# A minibinder against a mycobacterial methyltransferase

The binder covers a surface of loops and short stretches of helix, where exposed methionines lie among charged side chains. This surface belongs to an S-adenosyl-L-methionine-dependent methyltransferase from Mycobacteriales. Every structure and every verdict on binding here comes from computation rather than experiment.

Target sequence: MLVGVTTWNLDQHDGTLTLLTGVTGRAARMGHRLTIAMDSWRISVTGDGDTPTSARLIVDVDSLRVLSGTGGLTPLTGPEKTLIRGNALKTLSAKRFPTIEFDAQTITATDTGYRLAGPLTLHGVTRDIEVPVEVTDGRLSARATVSHKDFGIRPYSMAMGSMKVADEVVIEFSAALPAH

Starting binder, 94 residues: NDEEEKEIKRLIAIIIIDILKLLKIKDDDEFDKFSRQILELIEYALEYAAKSKLPKKKRIALIRVLEVLLLILDVIYNERKREIRRRNGEPDDD

Computed backbone of the complex, before any changes:
């Protein structure tokens, strides 16, 4: 008997999903710390009445867009952003693995929102993660850290190895809650 | 100032000549060693230019030239490493 099953849907028009990347290595000060948007994603949330029980996020890897960069010796230019996008897609093997998927199979209420738990599939590798989600004034926000190594991804390297993308990538998500 | 600009341009010229010499090196160990020497020279020139008192527009332009040279070196270095892997029967990491 499945009375009261509720579904909420969100996509990139409801919020933002960004990646924050760092630089490591001997010459790290010459590289840029990047803010990268994922411009195409969708979330479906299933609940029992108003209580969410599961959620699924799907992100289109090809929607990756370099927004900005800080640091480095010169301002990041448009042509550089284009090159960085291409390198990022290659690093992620986007043709082979066109989506990133998070399947929150357990949702636990917290004082300030929820804790989502389940498998993240990225670069063909699946690992269980937990993601705290804050709910404030009708908005969801979440912050997680993902390691290149944990997903078999070699961080992009340049300048003969003197600069590398840092292993940890910060994921930031924010979205407006849909009305019931 | 004139002296800092002249020095940066001199370093650029030396780096270009060294990259052309690098393309002719057949010994793998000599190639690797010289590539790293060129890298150090480019990094020195970048730091020198970044700390210079040149007008901002000129300073950025010279730094971008150096950044292009660094990219060129990186491409040459990585292509040679691919060739070495092929000669050794190793998988292509590209």
């Amino acid at each position: 008997m499945l009375v009261g099953v509720t579904t909420w849907n969100l996509d990139q028009h409801d919020g933002t999903l960004t990646l924050l990347t760092g630089v490591t290595g001997r010459a790290a000060r010459m590289g840029h710390r990047l803010t990268i948007a994922m411009d195409s994603w969708r979330i479906s949330v299933t609940g029992d009445g108003d209580t969410p029980t599961s959620a699924r996020l799907i992100v289109d890897v090809d929607s990756l867009r370099v927004l900005s960069g800080t640091g480095g010796l010169t301002p990041l230019t448009g042509p550089e952003k284009t090159l960085i996008r291409g390198n990022a897609l290659k690093t992620l093997s986007a043709k082979r693995f066109p989506t990133i998927e998070f399947d929150a199979q357990t949702i636990t209420a917290t004082d300030t929102g929820y804790r989502l738990a389940g498998p993240l599939t990225l670069h063909g590798v699946t690992r269980d993660i937990e993601v705290p989600v804050e709910v404030t004034d009708g908005r969801l926000s979440a912050r997680a850290t993902v390691s290149h190594k944990d997903f078999g991804i070699r961080p992009y390297s340049m300048a003969m190895g003197s600069m590398k993308v840092a292993d940890e990538v910060v994921i930031e998500f924010s979205a407006a809650l849909p009305a019931h | 100032n004139d002296e800092e600009e002249k020095e940066i341009k001199r370093l650029i010229a030396i780096i270009i000549i060294d990259i052309l010499k690098l393309l002719k090196i057949k010994d793998d160990d000599e190639f690797d060693k010289f590539s790293r020497q060129i890298l150090e020279l480019i990094e020195y020139a970048l730091e020198y230019a970044a700390k210079s008192k040149l007008p901002k527009k000129k300073r950025i332009a010279l730094i971008r030239v150096l950044e292009v040279l660094l990219l060129i070196l990186d491409v040459i270095y990585n292509e040679r490493k691919r060739e070495i892997r092929r000669r050794n029967g190793e998988p292509d990491d590209d």

Helix 2 of the binder crosses the target's R26, R29 and M30, while helix 3 runs past the target's T74, P75 and E80. Both helices meet the target loop bearing M158, A159 and M160, and the binder's acidic tail reaches target R154. Each round makes one or more swaps in the current lead, the best design so far, and is judged against it.

## The methionine loop and the M30 patch

When S35F, I63S and D74W are introduced in round 1, the predicted complex is far weaker. In the lead, binder S35 rests on target M160 and binder I63 on target T74, while binder D74 hydrogen-bonds to the target backbone at A159 and M160. Tryptophan cannot accept those bonds as a carboxylate does, which may contribute. The variant has no reliable placement on the target, however, so no single swap can be blamed.

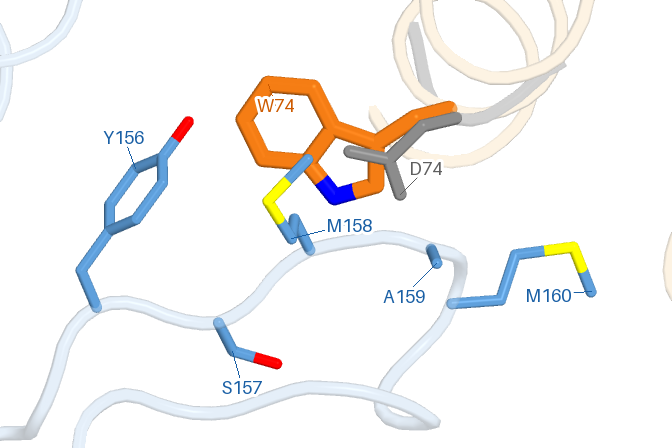
D74W, with the variant laid onto the earlier design's pose, shows the old side chain in gray, the new one in orange and target residues Y156 to M160 in blue. Here and below, any dashes link polar atoms that lie close in one sampled model; the discussion ignores those that don't recur across predictions.

Grafting E43M, L46F and E67Q onto the current lead in round 2 leaves its predicted grip about the same. Binder M43 lies against target R26 and A27, and the salt bridge to R26 passes from binder E43 to E40. Binder F46 adds target R29 to the leucine's partners, and binder Q67 keeps the hydrogen bond to target T74 while removing a negative charge near target E80. Binder D74 loses its bond to the target's M160 backbone, so gains and losses may cancel. The swaps are not kept.

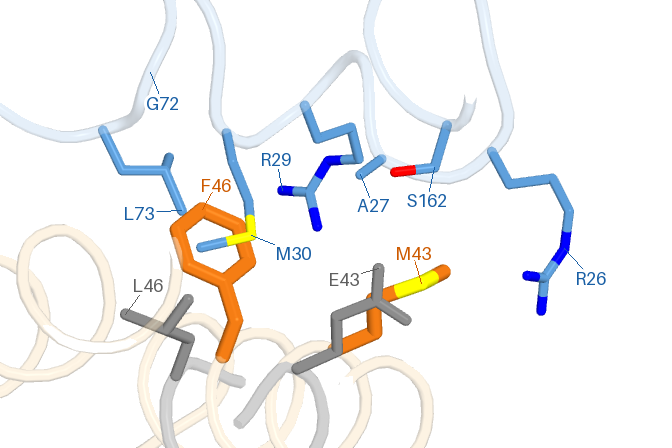
E43M and L46F are shown with target R26, A27, R29, M30 and L73.

In a word, the prediction for L46M alone in round 3 is neutral. The methionine touches target M30 and L73 just as the leucine does, suggesting that either greasy side chain suits this patch. The starting design remains the lead.

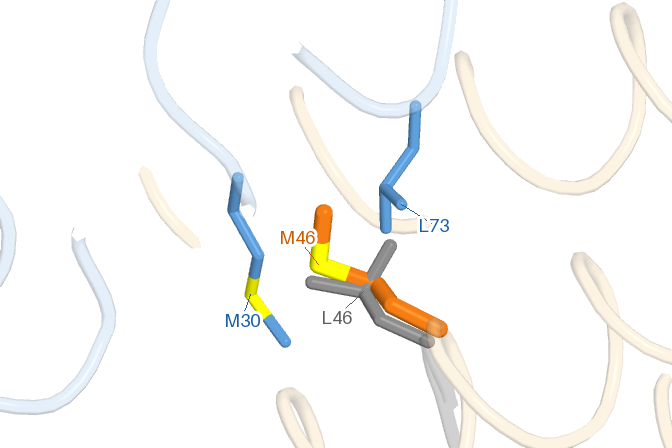
L46M is shown beside target M30 and L73.

## The charged borders

When R36V, R64Y and D93W are introduced in round 4, the modelled complex is far weaker. Binder V36 only grazes target M160, on which the longer arginine rests. Binder Y64 still contacts target T74 and the P75 backbone but cannot form the salt bridge to target E80, and binder W93 gives up the one to target R154. Lost charge pairing is a plausible cause, though the effects cannot be separated.

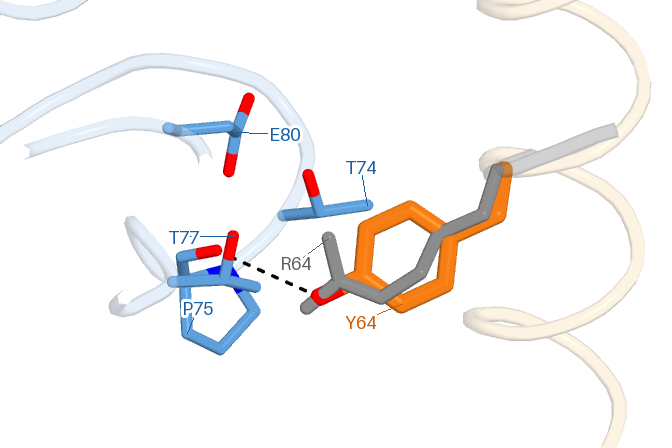
R64Y is shown with target T74, P75, T77 and E80.

Grafting E40D onto the lead in round 5 leaves its expected grip essentially unchanged. Binder E40 has no consistent target partner in this design, whereas the shorter aspartate pairs with target R26. An exposed salt bridge may add little when binder E43 already engages that arginine, and the swap is set aside.

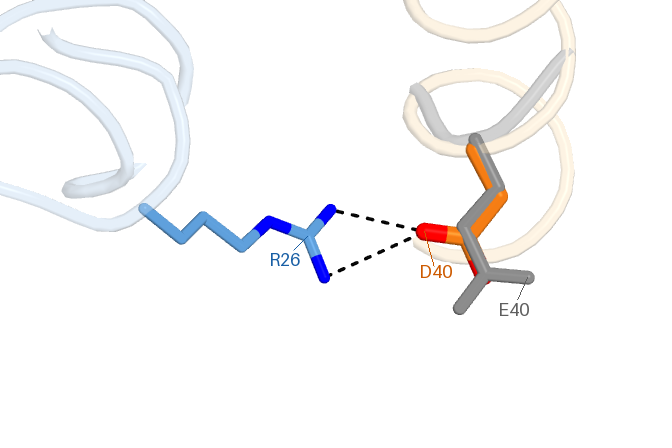
E40D is shown next to target R26.

The one-word prediction for L46P, E47D and Y77T in round 6 is worse. Binder P46 keeps target M30 but loses target L73, while binder D47 retains the salt bridge to target R29 and binder T77 still touches target M160. Among other shifts, binder L73 loses its contact with M160, and binder D74 its hydrogen bond there. Proline lacks a backbone amide hydrogen and may distort helix 2 at this point, but it is not tested alone.

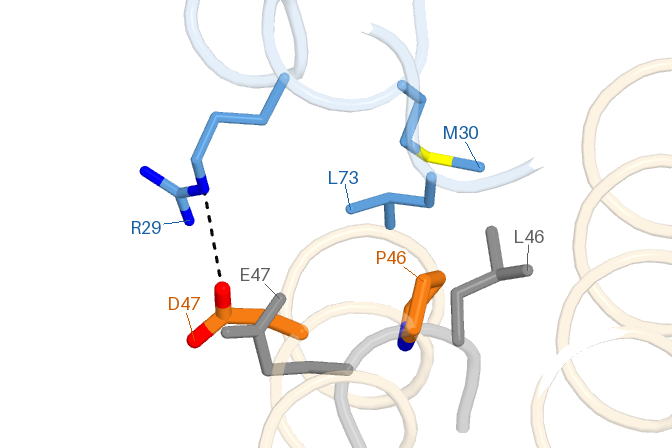
L46P and E47D are shown with target R29, M30 and L73.

When R64A is introduced in round 7, the predicted complex is weaker. The binder's arginine lies on target T74, hydrogen-bonds to the backbone of target P75 and pairs with target E80, whereas alanine sustains none of these contacts. This isolated swap suggests that the position benefits from a long, positively charged hydrogen-bond donor.

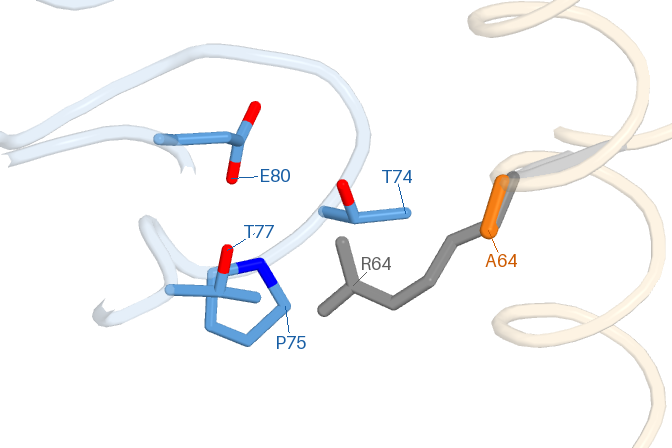
R64A is shown with target T74, P75, T77 and E80.

## Helix 2 and its surroundings

Grafting S35A, L46M and V65P onto the lead in round 8 improves its predicted grip, and all three are carried forward. Binder A35 still meets target M160, binder M46 still meets target M30 and L73, and binder position 65 has no lasting target contact before or after. New packing appears between binder A50 and target L73, and between binder E67 and target T74. Because L46M alone is neutral, the gain presumably needs at least one of the other swaps, perhaps through a small shift of the helices. The contacts at the swapped positions do not explain it.

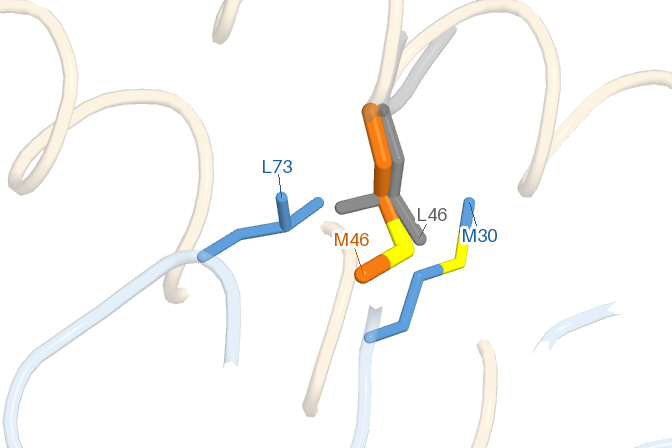
L46M is drawn against target M30 and L73.

In brief, the prediction for E47I, L73K and Y77L in round 9 is far worse. The lead pairs binder E47 with target R29 and sets binder L73 and Y77 against target M160. The variant cannot be placed with confidence, so its contacts are unknown. Removing the arginine's acidic partner and putting a charge beside the methionine could both be costly.

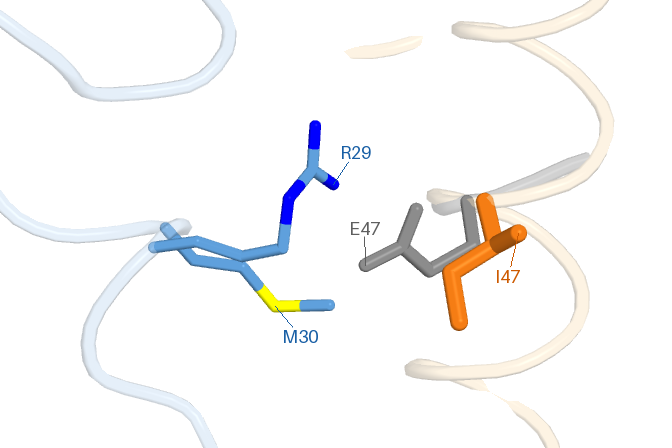
E47I, with the variant laid onto the earlier design's pose, is shown near target R29 and M30.

When E43Q, E47Q and Y77W are introduced in round 10, the computed complex is far weaker, again with no dependable binding arrangement. Glutamines cannot reproduce the salt bridges from binder E43 and E47 to target R26 and R29, and tryptophan needs more room than the tyrosine resting on target M160. This round and the preceding one both alter binder positions 47 and 77, which casts suspicion on those changes without isolating either.

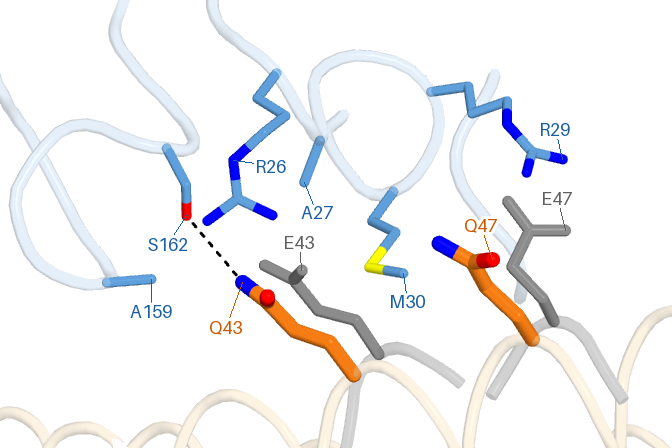
E43Q and E47Q are shown with target R26, R29, M30 and S162.

Grafting E43F onto the current lead in round 11 improves its modelled grip, and the swap is kept. The glutamate pairs with target R26, touches M30 and hydrogen-bonds to S162, whereas the phenyl ring nestles against all of these and target A27. Binder E40 takes over the R26 salt bridge, so the design probably gains nonpolar packing while keeping the arginine paired. Elsewhere, binder L70 moves from target A159 to M158 and binder D93 adds a backbone hydrogen bond to target R154, although binder A35 and D74 loosen their hold on target M160.

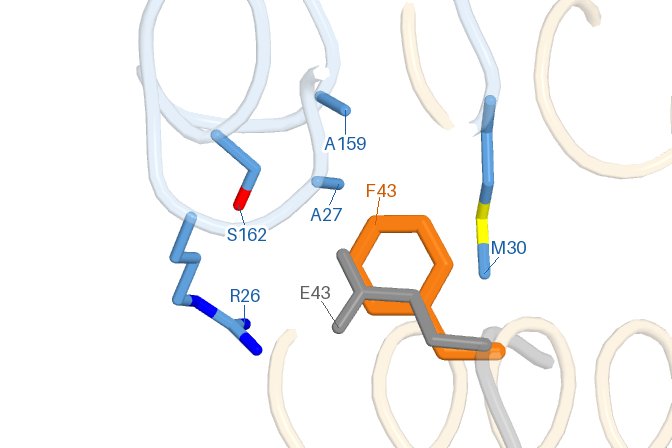
E43F is shown among target R26, A27, M30, A159 and S162.

## Helix 3, the tail and the adjoining face of helix 2

Summed up, A35G, L70H and D93Y in round 12 are predicted to be far worse. Binder position 35 only brushes target M160 either way, and binder H70 keeps target M158 while adding A159. Binder Y93, however, loses the aspartate's salt bridge and backbone hydrogen bond to target R154. That loss echoes round 4, though a helix-weakening glycine or a polar ring against the methionine loop may also matter.

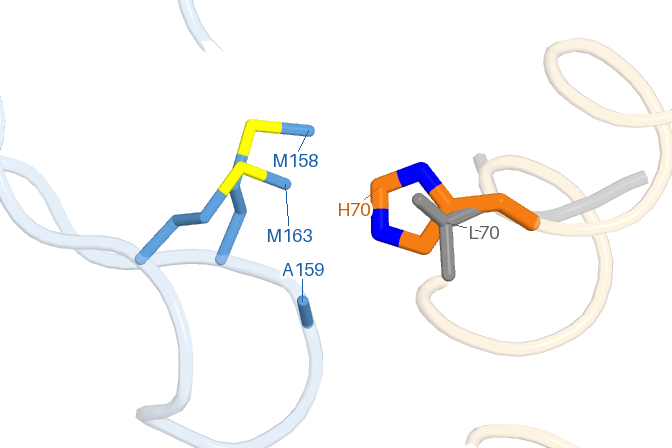
L70H is shown with target M158, A159 and M163.

When F43W is introduced in round 13, the predicted complex is weaker. Tryptophan touches the same target residues as phenylalanine, namely R26, A27, M30 and S162, while binder D93 loses its salt bridge to target R154. The local contacts do not explain the result, but the larger ring may seat the binder less well. Phenylalanine stays.

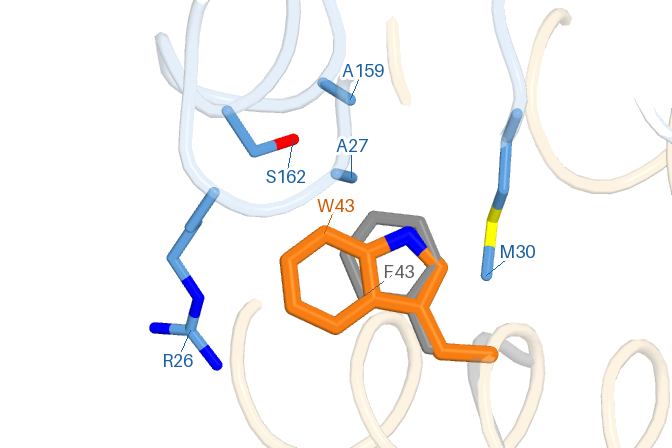
F43W is shown among target R26, A27, M30, A159 and S162.

Grafting I15V, E67Q and L73H onto the lead in round 14 improves its predicted grip, and this variant becomes the lead. Binder position 15, in helix 1, makes no regular target contact, and binder H73 lies on target M160 as the leucine does. Binder Q67 preserves the hydrogen bond to target T74 without placing a like charge near target E80, and binder A35 regains target M160. Relief of repulsion is a reasonable inference, but E67Q also appears in the neutral round 2 and cannot take sole credit.

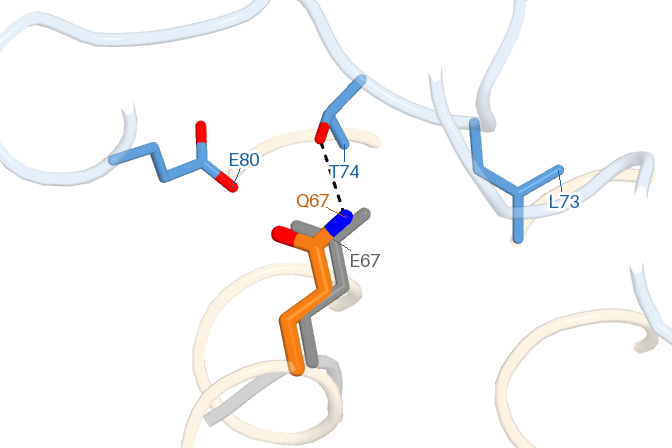
E67Q is shown with target L73, T74 and E80.

In short, the prediction for I63P, L71I and D94P in round 15 is far worse. Binder I63 sits against target L73 and T74, whereas proline scarcely reaches T74, and binder I60 loses that threonine too. Binder I71 keeps the contact with target L83, and binder P94 merely skims target R154 from a previously unengaged position. Disruption of helix 3 around position 63 seems the likeliest cause, although the swap is not isolated.

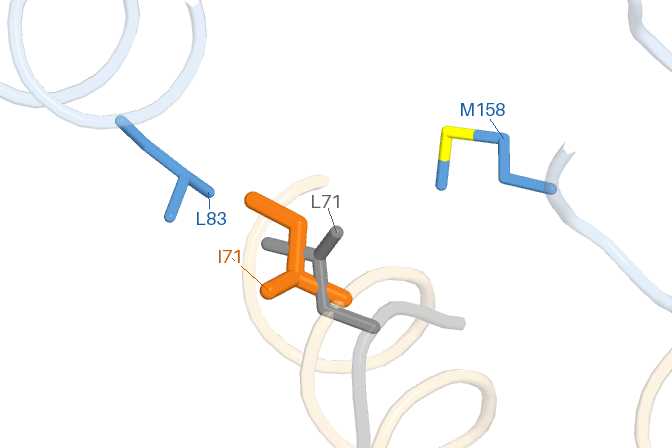
L71I is shown beside target L83 and M158.

## The assembled interface

The best design is that of round 14, which carries I15V, S35A, E43F, L46M, V65P, E67Q and L73H and is predicted to bind far better than the start, with a confidently modelled interface.

Final binder: NDEEEKEIKRLIAIVIIDILKLLKIKDDDEFDKFARQILELIFYAMEYAAKSKLPKKKRIALIRPLQVLLLIHDVIYNERKREIRRRNGEPDDD

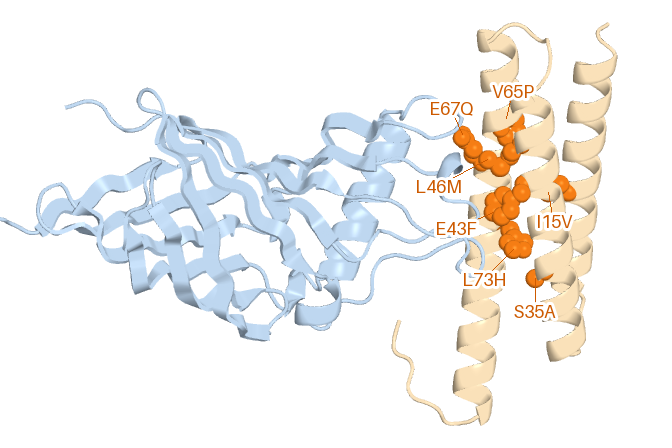
The whole final complex is shown with the target in pale blue, the binder in pale orange and the side chains that differ from the start as orange spheres.

On binder helix 2, the predictions favor phenylalanine at 43 and methionine or leucine at 46 over target M30, flanked by acids at 40 and 47 for target R26 and R29. On helix 3, they favor isoleucines at 60 and 63 near target T74, arginine at 64 for target E80 and, tentatively, a neutral amide at 67. Target M160 is surrounded by binder A35, R36, L39, H73 and Y77, while binder L70 covers M158, D74 bonds to that loop's backbone and an acid at 93 appears useful near target R154.

Single swaps argue against alanine at binder position 64 and against enlarging F43 to tryptophan. With less certainty, combined swaps argue against removing the binder's acids at 47, 74 and 93, and against proline at the contact positions 46 and 63, although proline is accommodated away from the interface at 65.